Researcher: The target is the SUKH-4 immunity protein of a toxin-antitoxin system from Actinomycetes: MNQKTLRLVGYWDDPSAPDGWPDVHAFLADNLPSEERDAVAAYLRSGTVFVASAGFSICRLCGVLNGSTELTDGEHFVWPEGLGHYVESHNVRLPAEVLEVARRGAARPVDPFAFERALFETHELTIEERWWRSLPATDNQSA

The starting binder is: REPLFTDEVILAVTRFVEENEDELRDLLKSGPGDFVLEVAGEEVVIKRAFIPQRNKFIISDARPA

A model of the two together, with the target as the first chain:
Amino acid sequence: MNQKTLRLVGYWDDPSAPDGWPDVHAFLADNLPSEERDAVAAYLRSGTVFVASAGFSICRLCGVLNGSTELTDGEHFVWPEGLGHYVESHNVRLPAEVLEVARRGAARPVDPFAFERALFETHELTIEERWWRSLPATDNQSA
Amino acid sequence: REPLFTDEVILAVTRFVEENEDELRDLLKSGPGDFVLEVAGEEVVIKRAFIPQRNKFIISDARPA
């Protein structure tokens, strides 16, 4: 059985619709280096859109609409299109695992239809949410 | 082909889901399935959410390859 798991990143708690996601305020950084911020943001923008969701996401910090699509690099992560806004506009610091991948450069193009089929029909791909949901309790703070 | 993820399509699907919430919720109980809408002359496929905690409808591009 061949199965590849990607990690979900960048879903935030919403008090009006609690889903058990992390609180974005725990990820705010006072001194996010601009090099780190820009590298992560560029990586996030380089993802491939593979689906959208009904409804629009709203930034928990400033209230702007953050879109409705989901992006991936096909290998490591799946994230909502609005995640880049948090990084760029609010100095949200993502886990080191994301930075490590982002420093390798832009995500390679993904065939979004093949990705969707692998996820929903053949189940060659799965999305793991446990890692993301466990933050920030296991993030840099517990070192 | 380019995906059908314009604001117009997303908004139309969002309104459809909101207006038909009870019927769609009942259909979700009967198992997986797709719904097809026509928006701006294009067919749009709605699927169940693939991330259980979101429990939201996902918009997919059902157009021929």

Modeller: All structures and outcomes here are computed, and none is confirmed by experiment.

Researcher: The first trial changes binder leucine 11 to tyrosine and isoleucine 51 to lysine. Leu11 rests on target Phe56, while Ile51 grazes target Leu8, Tyr11, Trp21 and Glu129. Is binding unaffected?

Modeller: Yes, predicted binding is essentially unaffected, so the start remains the running best. The pose is too uncertain to explain why.

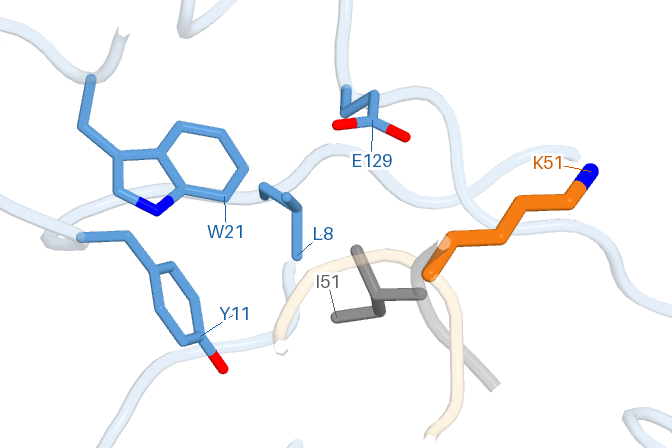
Isoleucine 51 to lysine near target Trp21 and Glu129, with the old side chain gray, the new orange and target residues blue. Throughout, dashed lines are the polar contacts of just the one model drawn; only those that persist from model to model count as bonds in the text.

Researcher: Is changing isoleucine 10 to leucine and phenylalanine 50 to valine harmful or helpful? The first touches target Ala52, Phe56 and Ser68, the second target Phe120 and Ile127.

Modeller: Harmful, the prediction suggests. No reliable pose emerges, but either substitution may disturb the hydrophobic fit.

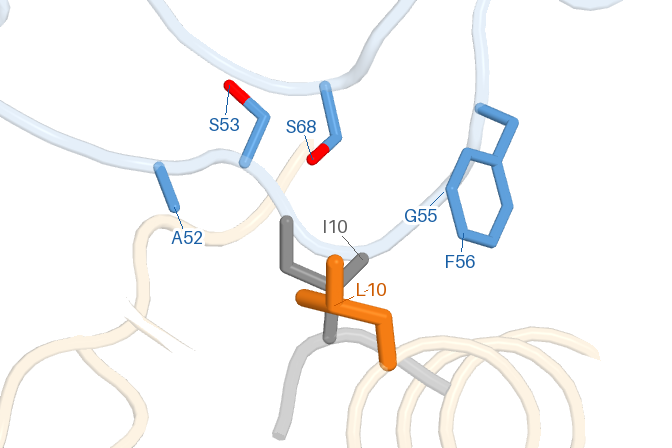
Isoleucine 10 to leucine near target Ala52, Phe56 and Ser68.

Researcher: Binder Phe5 lies along the target strand from Val49 to Ala52. Would phenylalanine 5 to glutamate, with phenylalanine 50 to tyrosine beside target Phe120, loosen the hold?

Modeller: Yes, the predicted hold loosens. The pose is unresolved, though a charge plausibly suits that nonpolar strand poorly.

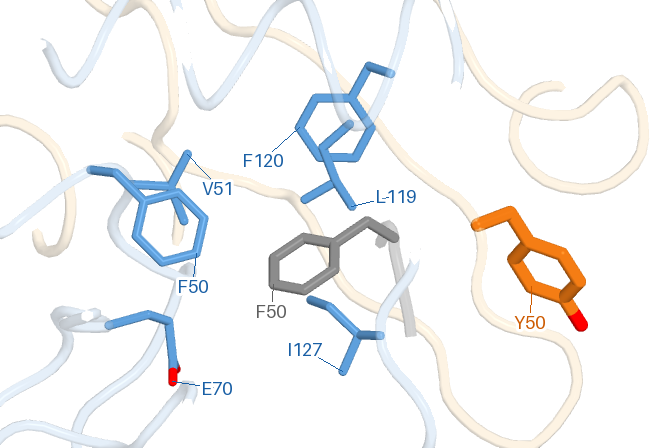
Phenylalanine 50 to tyrosine, overlaid on the earlier pose, near target Phe120 and Ile127.

Researcher: Binder Lys47 touches target Phe120, and binder Ile51 makes only glancing contacts. Would lysine 47 to arginine and isoleucine 51 to valine leave binding unaffected?

Modeller: Yes, essentially, in the prediction, and neither is kept. Arg47 still meets target Phe120, and Val51 touches target Trp21. Both preserve the side chain's character, which may explain it.

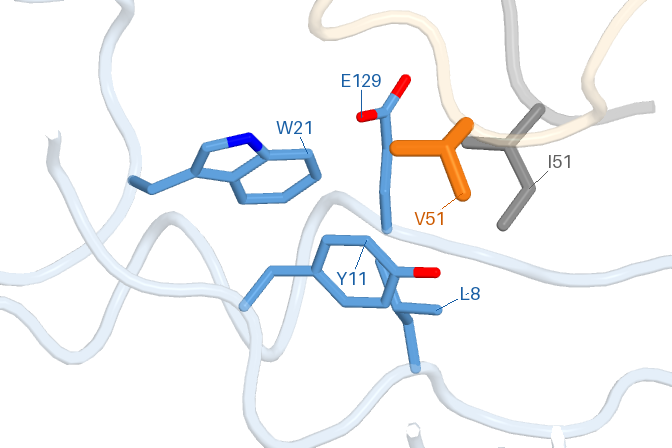
Isoleucine 51 to valine near target Tyr11 and Trp21.

Researcher: Is changing proline 3 to lysine and alanine 49 to tyrosine harmful or helpful? Neither original residue contacts the target steadily.

Modeller: Very helpful, by prediction, and this becomes the running best. Lys3 forms a salt bridge with target Glu116, hydrogen-bonds to the target's Phe50 backbone and lies against its Pro112 and Phe113. Tyr49 meets target Glu116 and Phe120 and hydrogen-bonds to Glu121. Some packing elsewhere is lost, but engaging this acidic, aromatic helix probably outweighs it. The credit cannot be divided.

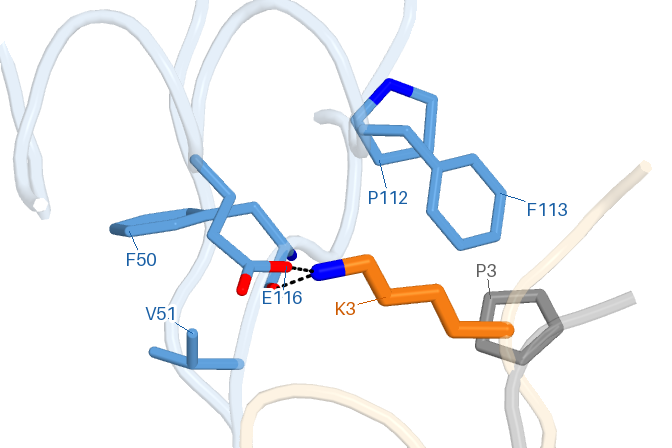
Proline 3 to lysine near target Phe50, Phe113 and Glu116.

Researcher: Would phenylalanine 5 to valine and valine 13 to isoleucine loosen the hold? The ring covers target Val49, Val51, Ala52 and Thr69, while Val13 brushes target Ala54.

Modeller: Yes, the modelled hold loosens sharply. There is no dependable pose, but valine may be too small to replace the ring.

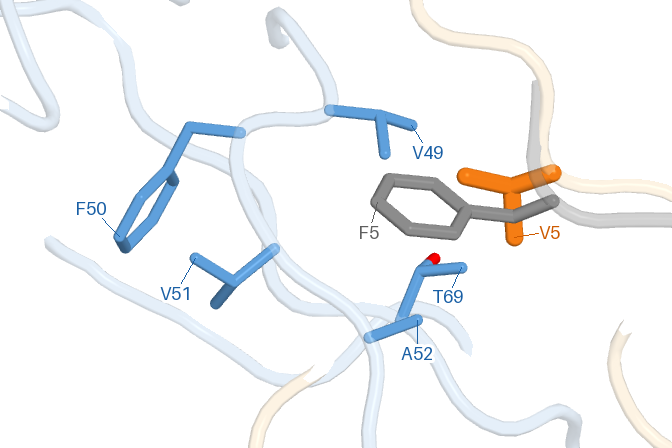
Phenylalanine 5 to valine near target Val49, Val51 and Ala52.

Researcher: Next come tyrosine 49 to tryptophan, isoleucine 51 to tyrosine and arginine 54 to leucine. Tyr49 engages the target helix, Ile51 grazes its Phe120, and Arg54 touches target Trp21. Is binding unaffected?

Modeller: Yes, computed binding is about level, so the running best stays. Trp49 touches target Phe120 and Glu121 without the hydrogen bond, Tyr51 meets target Phe120 and Ile127, and Leu54 meets target Leu8 and Trp21. Added packing may merely offset lost polar bonding.

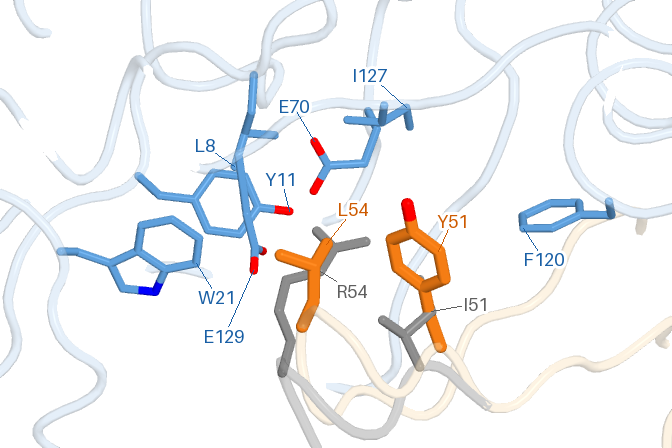
Arginine 54 to leucine and isoleucine 51 to tyrosine near target Leu8, Trp21, Phe120 and Ile127.

Researcher: Is changing leucine 11 to glutamate and aspartate 61 to serine harmful or helpful? They touch target Phe56 and Phe113, respectively.

Modeller: Very harmful, according to the prediction. Glu11 stays against target Phe56, Ser61 loses steady contact, and binder Tyr49 loses its hydrogen bond. A carboxylate shielded from water by an aromatic ring is one likely cost.

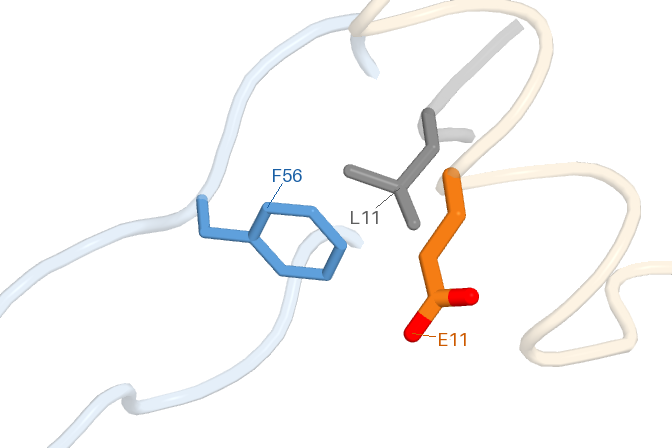
Leucine 11 to glutamate beside target Phe56.

Researcher: Would isoleucine 10 to valine and glutamine 53 to serine loosen the hold? Ile10 touches target Phe56 and Ser68, while binder Gln53 now has no steady partner.

Modeller: No, the predicted hold tightens, and both carry forward. Val10 keeps those contacts. Binder Ser53 touches target Trp21 and hydrogen-bonds to target Glu129 through both side chain and backbone, perhaps anchoring its loop.

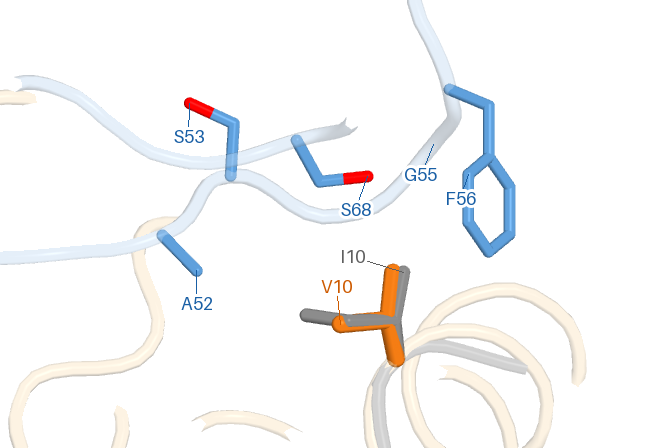
Isoleucine 10 to valine near target Phe56 and Ser68.

Researcher: Would arginine 1 to lysine and threonine 14 to methionine leave binding unaffected? Arg1 rests on target Phe113, and Thr14 hydrogen-bonds to the backbone of target Gly55.

Modeller: No, predicted binding drops. Lys1 keeps its contact, while Met14 spreads over target Ala54 to Phe56 without the hydrogen bond. Extra packing may not repay the missing hydroxyl.

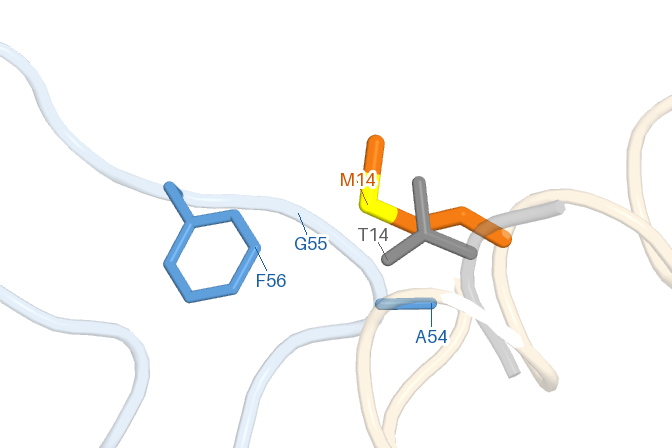
Threonine 14 to methionine near target Ala54, Gly55 and Phe56.

Researcher: Is changing phenylalanine 50 to asparagine and isoleucine 51 to valine harmful or helpful? They sit against target Phe120 and Leu8, respectively.

Modeller: Strongly harmful, as modelled. Asn50 has no steady contact, and Val51 only brushes target Phe120. Valine was tolerated there in an earlier pairing, so losing the ring is the likelier cause.

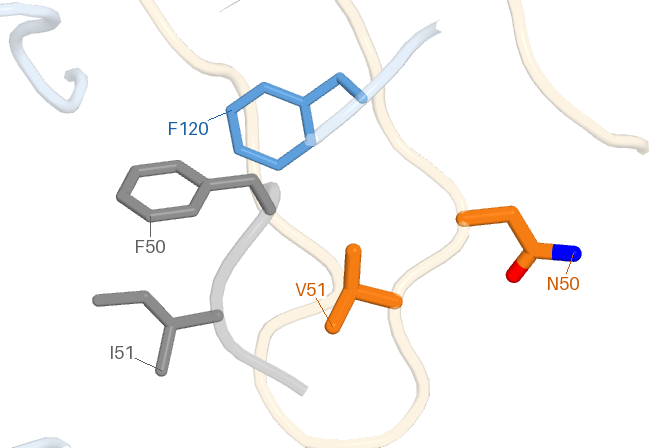
Isoleucine 51 to valine and phenylalanine 50 to asparagine near target Phe120, with the old binder overlaid on the new pose.

Researcher: Would leucine 11 to alanine, aspartate 34 to glutamate and arginine 48 to leucine loosen the hold? Only Leu11 steadily touches the target, at Phe56.

Modeller: No, the computed hold tightens greatly, giving a new running best. Ala11 still meets target Phe56, and the other two remain without steady contacts. Binder Arg54 gains a salt bridge to target Glu129 and binder Val17 reaches target Ala54, though binder Ser53 loses some contact. Alanine might let the helix settle better, but its effect is not isolated.

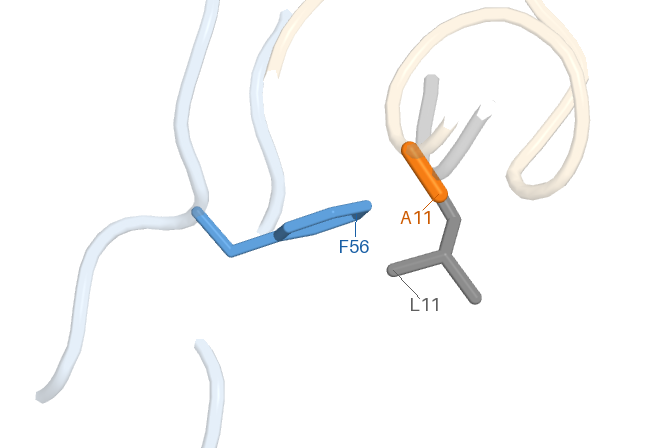
Leucine 11 to alanine beside target Phe56.

Researcher: Would serine 53 to asparagine and isoleucine 58 to valine leave binding unaffected? The serine hydrogen-bonds to target Glu129 and Arg133, and the isoleucine touches target Val51.

Modeller: No, binding is expected to drop. Val58 retains target Val51 and adds Phe120, but Asn53 loses both bonds, suggesting that the shorter serine fits better.

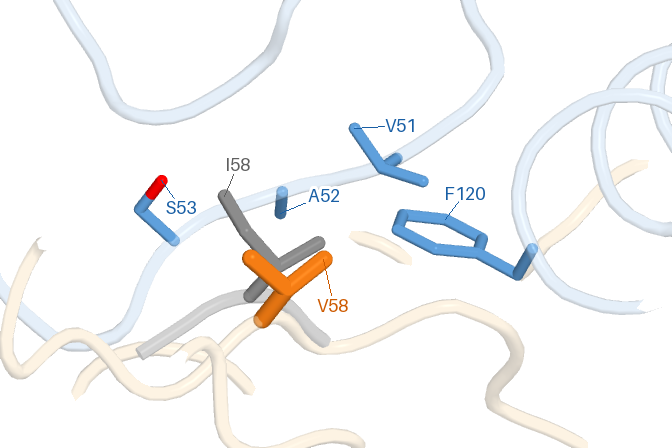
Isoleucine 58 to valine near target Val51 and Phe120.

Researcher: Is changing glycine 31 to valine and arginine 54 to glutamate harmful or helpful? The glycine has no steady target contact, while the arginine lies against target Tyr11 and Trp21 and pairs with Glu129.

Modeller: Harmful, in the prediction. Val31 finds no partner, and Glu54 puts negative charge near target Glu129, probably turning attraction into repulsion.

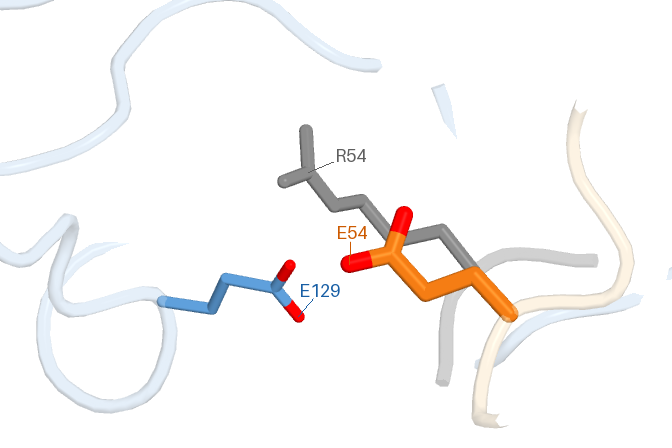
Arginine 54 to glutamate near target Glu129, with the old binder overlaid on the new pose.

Researcher: Would phenylalanine 5 to valine and lysine 56 to glycine loosen the hold? Phe5 covers target Val49, Val51 and Ala52, and Lys56 touches target Tyr11.

Modeller: Yes, the predicted hold loosens greatly. Val5 only grazes target Ala52, and binder Gly56 loses contact. Both truncations likely leave useful surface uncovered.

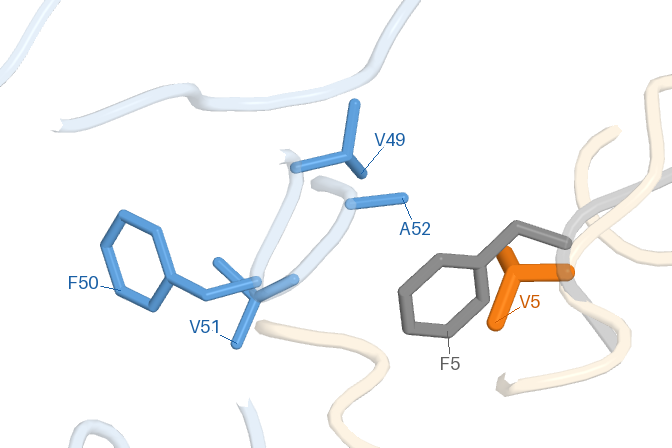
Phenylalanine 5 to valine near target Val49, Val51 and Ala52.

Researcher: Would alanine 11 to valine and isoleucine 59 to phenylalanine leave binding unaffected? Ala11 meets target Phe56, while Ile59 touches target Ala52 and Ser53, pairing backbones with the former.

Modeller: No, computed binding drops. Both positions keep their contacts, so these do not explain it, although binder Lys47 loses its salt bridge to target Glu116.

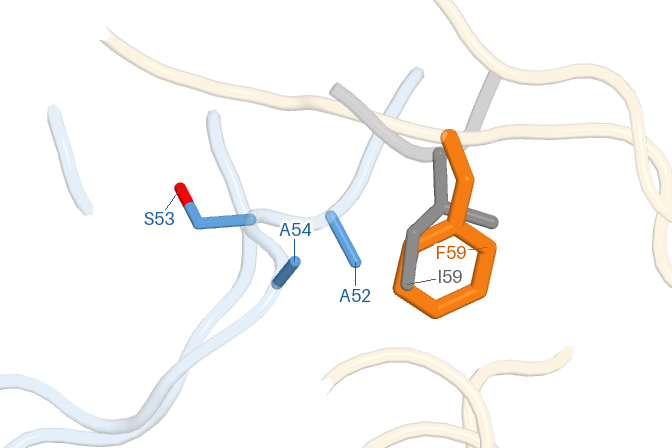
Isoleucine 59 to phenylalanine near target Ala52, Ser53 and Ala54.

Researcher: Which design is best overall?

Modeller: The one carrying Lys3, Val10, Ala11, Glu34, Leu48, Tyr49 and Ser53, predicted to bind far better than the start: REKLFTDEVVAAVTRFVEENEDELRDLLKSGPGEFVLEVAGEEVVIKLYFIPSRNKFIISDARPA

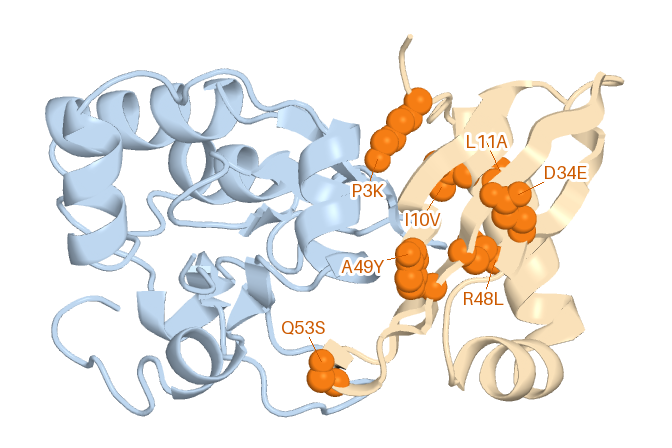
The final complex, with the target pale blue, the binder pale orange and substituted side chains as orange spheres.

Researcher: What does this target want from a binder?

Modeller: The predictions favor a strand whose residues 57 and 59 pair backbones with target Ala54 and Ala52, with binder Phe5 covering the nearby nonpolar strand surface. At the target's Gly55 and Phe56, they favor compact Val10 and Ala11 and a hydrogen-bonding Thr14. The target's acidic, aromatic helix suits Lys3, Lys47 and Tyr49, while its Glu129 suits binder Ser53 and Arg54. They also favor keeping binder Phe50, although it has no steady contact in the final pose.

They disfavor glutamate at binder positions 5, 11 and 54, valine at 5, and added bulk at 14 or 59. Substitutions always come in groups here, so each preference is an inference.